# Designing a nanobody against TrkA

The target was the RCK N-terminal domain of the Trk system potassium uptake protein TrkA from Azorhizobium caulinodans.

Target sequence: AKRIIIGGGGNIGLYVAQELEKRNAAARIKVVESNRERAQAIAEGLSRSVVLHGDSLAREILDEAGVADSDTMIALTNDDRVNILSCLLAKQLGAQRILALVNEQGYAGFAHGLGIDAYV

Starting nanobody, numbered sequentially: QVQLVESGGALVQPGGSLRLSCAASGFTLSKHSMRWYRQAPGKEREWVAYISSGGTDTSYEDSVKGRFTISRDDARNTVYLQMNSLKPEDTAVYYCAKIQLTSSGTIQDSWGQGTQVTVSS

All structures and outcomes below were computed, and none was measured in an experiment.

## 1. Positions 32 and 106

The first design changed histidine 32 to arginine in CDR1 and threonine 106 to tryptophan in CDR3. Predicted binding rose sharply over the starting nanobody. His32 had hydrogen-bonded to Glu44 on a target helix, and Arg32 formed a salt bridge there instead. Thr106 had only grazed the target's Val51 and Leu52. The much larger Trp106 lay against target residues Lys30, Val50, Val51, Leu52, Glu64 and Ala65 and hydrogen-bonded to Glu64. Covering this partly hydrophobic patch was a plausible source of the gain, although the design did not separate the two substitutions. It became the current lead.

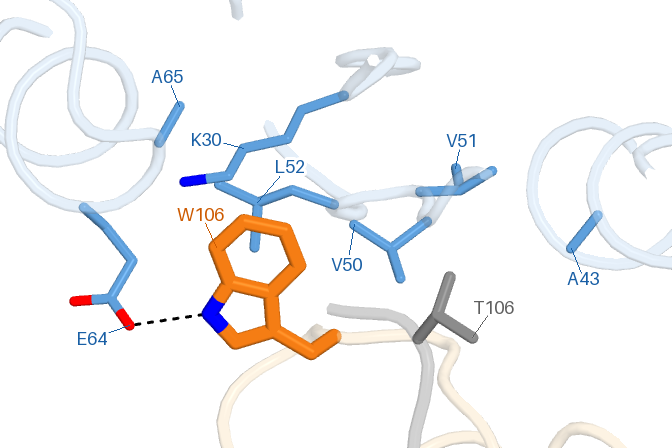
Threonine 106 (old side chain, gray) to tryptophan (new, orange), with target residues including Lys30, Val50, Leu52 and Glu64 in blue. Dashes in these pictures mark polar contacts in a single prediction; the discussion ignores those that don't recur across predictions.

## 2. Positions 59, 99 and 108

Changing serine 59 to arginine, isoleucine 99 to methionine and glutamine 108 to leucine was predicted to make the binder worse at holding the target. In CDR2, Arg59 formed a salt bridge with target Glu21 but also approached the like-charged Lys22. Met99 largely lost the packing that isoleucine had made against target Ala43 and Glu44. Either drawback might have outweighed the closer contact between Leu108 and target Val50. The current lead was retained.

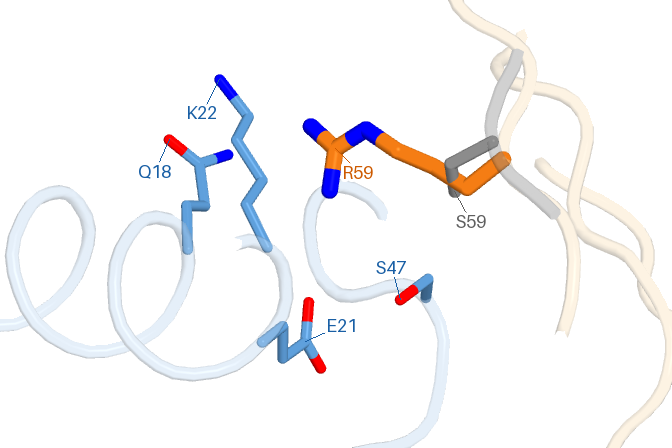
Serine 59 to arginine, with target Gln18, Glu21, Lys22 and Ser47.

## 3. Positions 33, 50 and 99

Once serine 33 to histidine, tyrosine 50 to valine and isoleucine 99 to lysine were introduced, the nanobody became a weaker binder in the model. His33 kept its backbone hydrogen bond to target Glu44 but lost the others that serine had made. Tyr50 had bonded to the same glutamate's backbone and rested against target Leu46 and Ser47, whereas the shorter valine made no lasting contact. New hydrogen bonds, including one from Lys99 to the backbone of target Leu46, apparently did not compensate, and the design was set aside.

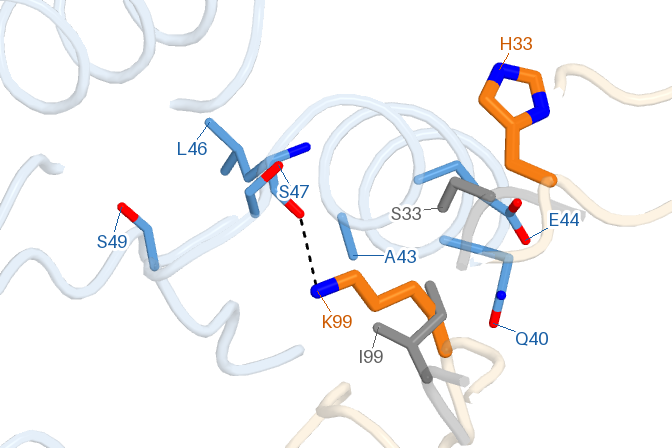
Isoleucine 99 to lysine and serine 33 to histidine, with target residues including Gln40, Ala43, Glu44 and Leu46.

## 4. Positions 99, 100 and 108

Relative to the current lead, changing isoleucine 99 to proline, glutamine 100 to threonine and glutamine 108 to arginine strengthened the predicted interaction. Pro99 preserved the packing against target Ala43 and Glu44 and regained a backbone hydrogen bond to target Gln40 seen in the starting nanobody. As before, position 100 made no stable contact and position 108 only brushed target Val50. Proline restricts the backbone and may have steadied CDR3, but its contribution was not isolated. All three substitutions were carried forward.

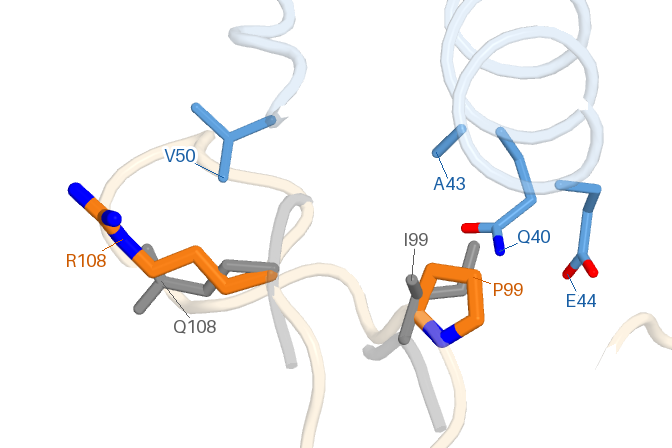
Isoleucine 99 to proline and glutamine 108 to arginine, with target Gln40, Ala43, Glu44 and Val50.

## 5. Position 109

For the aspartate 109 to proline variant, the computed affinity improved. Neither residue at this CDR3 position made sustained contact with the target, although the binder's Arg35 gained a hydrogen bond to the backbone of target Glu44. The benefit was therefore probably indirect, perhaps from a stiffer loop or the removal of a negative charge. This design became the current lead.

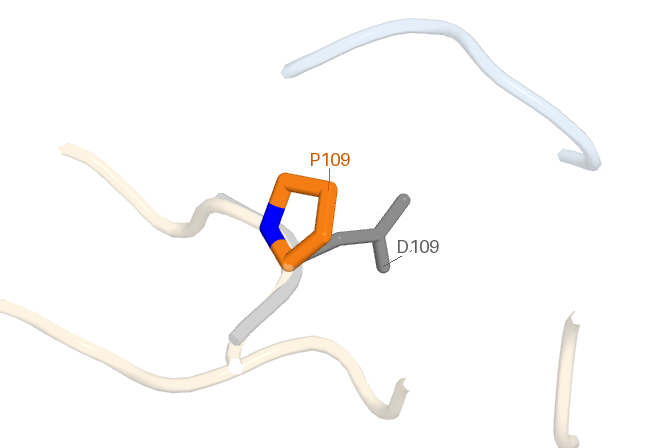
Aspartate 109 to proline, with no target residue near enough to be drawn.

## 6. Position 33

After the substitution of serine 33 to asparagine, modelled binding fell far below that of the current lead. Asn33 still touched target Glu44 but lost the side-chain hydrogen bond to its carboxylate. Nearby in CDR1, Arg35 gained a salt bridge to that glutamate while giving up its bonds to the backbone of target Ala43 and Leu46. The small serine hydroxyl seemed to fit a network that a larger side chain disturbed, even a polar one. Serine was kept.

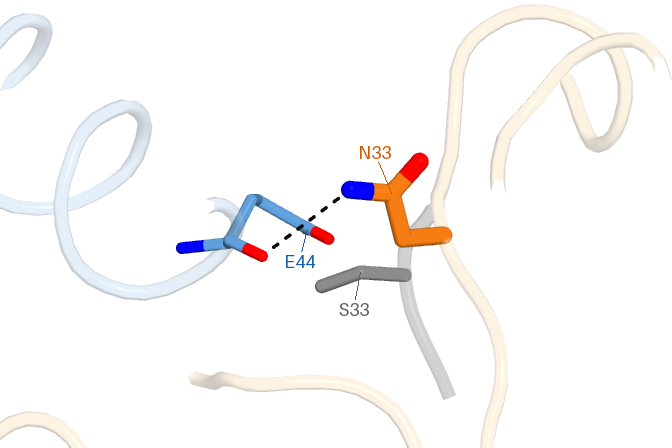
Serine 33 to asparagine, with target Glu44.

## 7. Position 106

According to the prediction, changing tryptophan 106 to lysine left the binder much less able to hold the target. Of the broad target patch that tryptophan had covered, lysine touched only Leu52 and Glu64, and the hydrogen bond to Glu64 disappeared. The binder's Pro99 also lost its contacts with target Gln40 and Ala43. A slender, charged chain was presumably a poor replacement for a wide ring over valine and leucine side chains. Tryptophan stayed.

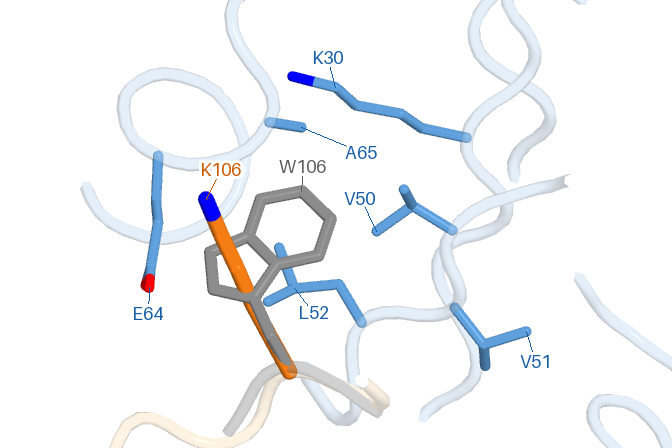
Tryptophan 106 to lysine, with target Lys30, Val50, Val51, Leu52, Glu64 and Ala65.

## 8. Positions 32 and 52

With arginine 32 returned to histidine and serine 52 changed to asparagine, the nanobody was predicted to bind about as tightly as the current lead. His32 made a hydrogen bond to target Glu44 in place of the salt bridge, while position 52 in CDR2 remained without stable contact. The binder's own Glu44, in the framework, gained a salt bridge to target Arg28. The result suggested that arginine was not essential at position 32, but the current lead was unchanged.

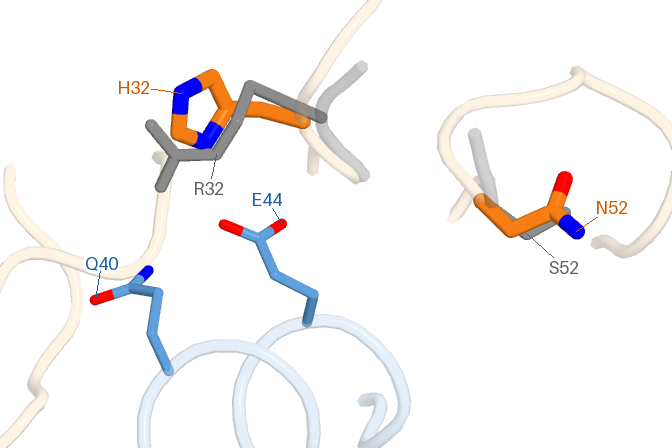
Arginine 32 to histidine and serine 52 to asparagine, with target Gln40 and Glu44.

## 9. Position 35

Changing arginine 35 to asparagine made the computed interaction far weaker. Arg35 had hydrogen-bonded to the backbone of target Ala43, Glu44, Leu46 and Ser47, where a helix gives way to a loop. Exposed carbonyl oxygens at the end of a helix suit a long, positively charged donor. Asparagine, apparently too short, scarcely reached Ser47, and the binder's framework residue Trp47 lost its hold on that serine too. The substitution was discarded.

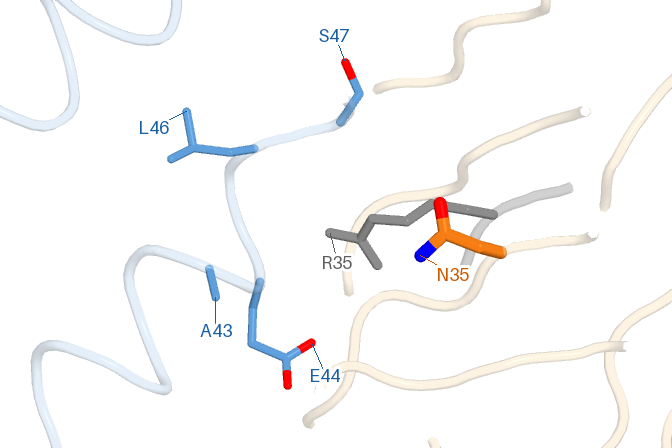
Arginine 35 to asparagine, with target Ala43, Glu44, Leu46 and Ser47.

## 10. Positions 33, 35 and 50

For the design combining serine 33 to asparagine, arginine 35 to threonine and tyrosine 50 to serine, the expected affinity declined steeply. The binder could not be placed reliably on the target, so its new contacts were unknown. All three original residues had bonded to the target segment from Ala43 to Ser47, and the loss was consistent with designs 6 and 9. The current lead stood.

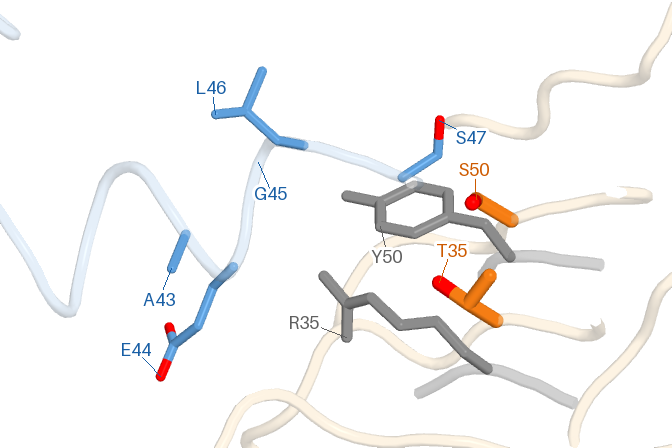
Tyrosine 50 to serine and arginine 35 to threonine, with target residues Ala43 through Ser47.

## 11. Positions 106 and 108

Changing tryptophan 106 to threonine and arginine 108 to glutamate moved predicted binding downward. Thr106 hydrogen-bonded to target Glu64 but supplied none of the ring's packing, and Glu108 lost arginine's marginal contact with target Val50. A hydrogen bond alone seemed insufficient at position 106, although the charge reversal at 108 might also have affected the result. Neither substitution was adopted.

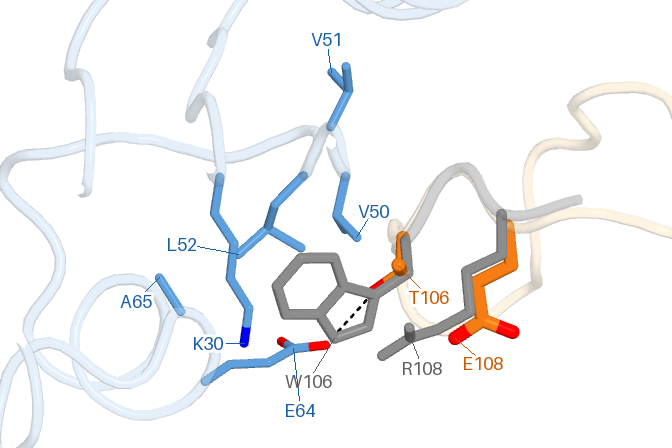
Tryptophan 106 to threonine and arginine 108 to glutamate, with target residues including Val50, Leu52 and Glu64.

## 12. Positions 101 and 107

In the model, changing leucine 101 to aspartate and isoleucine 107 to phenylalanine loosened the binder's hold. Asp101 traded packing against target Arg36 for a salt bridge. Phe107, like isoleucine, nestled against target Ala39, Gln40, Ala43 and Val51 and paired with the backbone of Val51. Elsewhere, the hydrogen bonds from binder Arg35 to target Glu44 and from binder Pro99 to target Gln40 were lost. The salt bridge may not have repaid the cost of stripping water from its charges, or the larger ring may have shifted the loop. The current lead was kept.

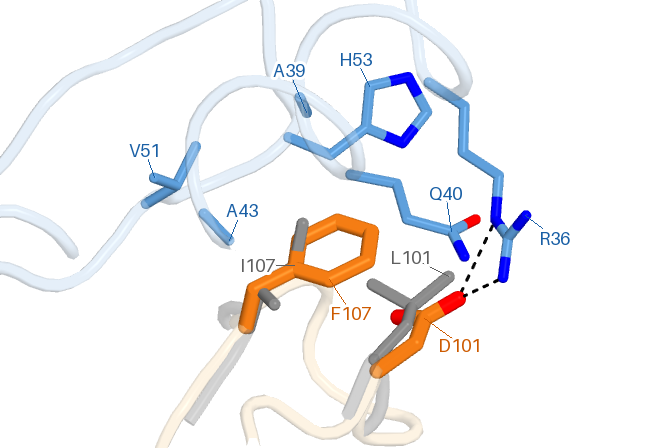
Isoleucine 107 to phenylalanine and leucine 101 to aspartate, with target residues including Arg36, Gln40 and Val51.

## 13. Positions 101 and 106

Once leucine 101 to glutamate and tryptophan 106 to tyrosine were introduced, the nanobody was predicted to be a weaker binder. Glu101 formed a salt bridge with target Arg36 and a hydrogen bond to target Gln40. Tyr106 bonded to the target's Lys30 and the backbone of its Glu64, but no longer covered Val51 or Ala65. The same Arg35 and Pro99 bonds were lost as in design 12. Added polar contacts again appeared not to offset the losses, and the design was dropped.

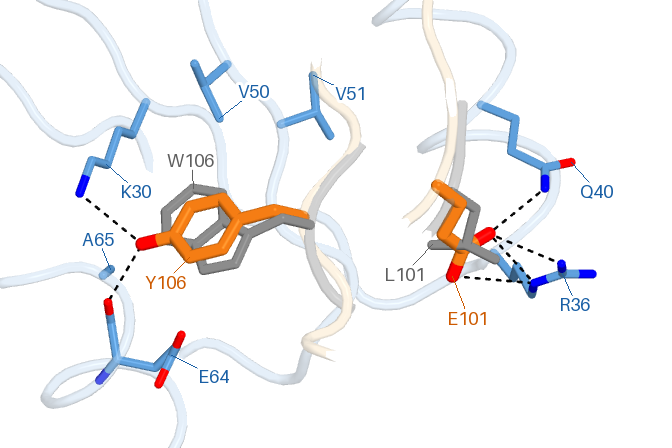
Tryptophan 106 to tyrosine and leucine 101 to glutamate, with target residues including Lys30, Arg36, Gln40 and Glu64.

## 14. Positions 99 and 108

Compared with the current lead, changing proline 99 to arginine and arginine 108 to serine weakened the modelled interaction. Arg99 bonded to the backbone of target Ala43 and Ser49, but gave up proline's packing against the helix and its backbone bond to target Gln40. Ser108 made no persistent contact. The result fitted a preference for a compact residue at 99, although methionine, lysine and arginine were each tested only alongside other substitutions. Pro99 and Arg108 were retained.

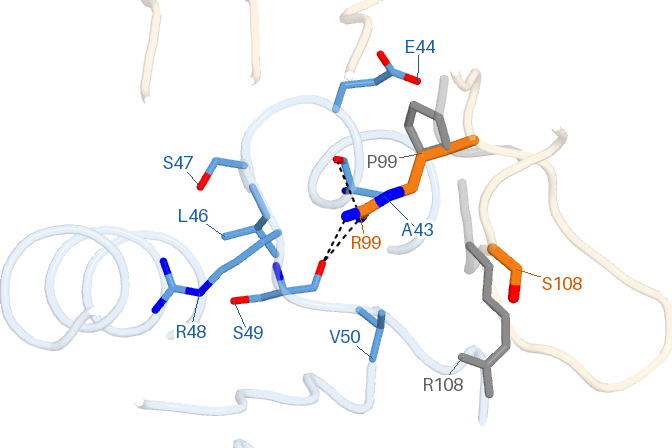
Proline 99 to arginine and arginine 108 to serine, with target residues including Ala43, Glu44, Ser49 and Val50.

## 15. Positions 33, 50 and 106

For the design with serine 33 to asparagine, tyrosine 50 to lysine and tryptophan 106 to isoleucine, predicted affinity dropped greatly. No dependable arrangement of the complex emerged, so new contacts could not explain the result. Asn33 had already been costly alone, and removing two aromatic rings probably sacrificed packing against both the target's loop and its strands. None of the substitutions was kept.

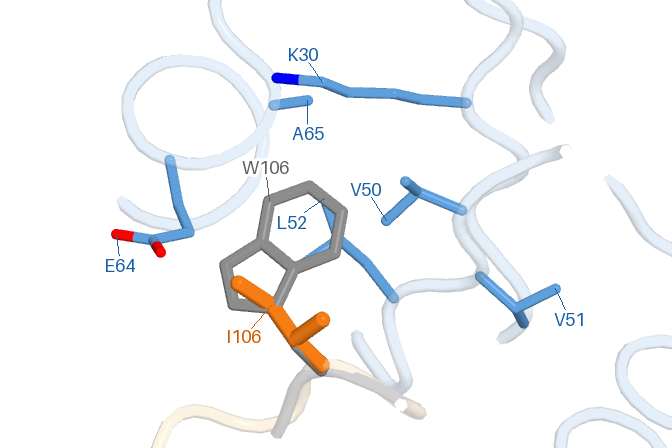
Tryptophan 106 to isoleucine, with target Lys30, Val50, Val51, Leu52, Glu64 and Ala65.

## 16. Position 32

After arginine 32 was changed to asparagine, computed binding slipped slightly. Asn32 made only glancing contact with target Glu44, where arginine had provided packing and a salt bridge. Together with design 8, this suggested a modest benefit from reaching that glutamate, which either arginine or histidine could do. Arginine remained.

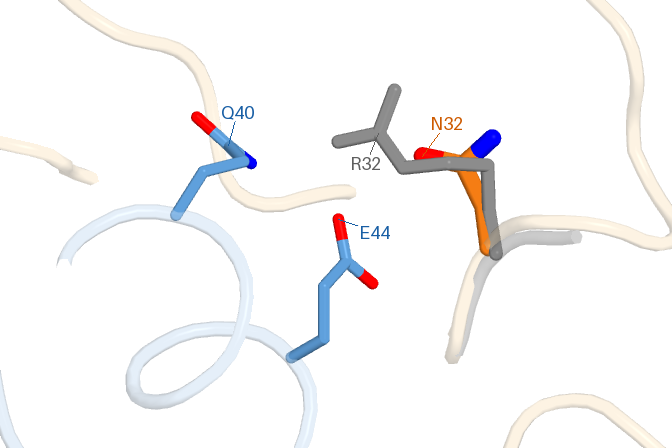
Arginine 32 to asparagine, with target Gln40 and Glu44.

## The final design and the target's preferences

Design 5 was the best overall, with a confidently modelled interface and far better predicted binding than the starting nanobody. It carried six new residues: Arg32, Pro99, Thr100, Trp106, Arg108 and Pro109.

Final sequence: QVQLVESGGALVQPGGSLRLSCAASGFTLSKRSMRWYRQAPGKEREWVAYISSGGTDTSYEDSVKGRFTISRDDARNTVYLQMNSLKPEDTAVYYCAKPTLTSSGWIRPSWGQGTQVTVSS

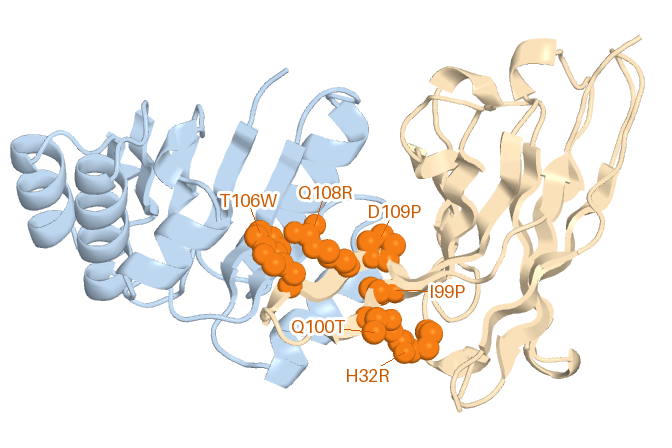
The final complex, with the target in pale blue, the binder in pale orange and side chains that differ from the start as orange spheres.

The predictions favored a binder that engaged two neighboring surfaces. The target segment from Ala43 to Ser47 called for well-placed hydrogen bonds, many to its backbone. The binder supplied these through a small hydroxyl at 33 and a long, positive arginine at 35, supported by the aromatic Trp47 and Tyr50 and by arginine or histidine at 32.

The target strand from Val50 to His53 called for backbone pairing, provided by binder Gly105 and Ile107, and for a broad aromatic side chain at 106, where tryptophan fared best. The favored CDR3 also had prolines at 99 and 109 and aliphatic residues at 101 and 107, although of these only Pro109 was tested alone.

The predictions argued most clearly against enlarging the binder's Ser33, shortening Arg35 or removing the Trp106 ring. They also disfavored designs that gained salt bridges or hydrogen bonds at the expense of existing packing and backbone contacts.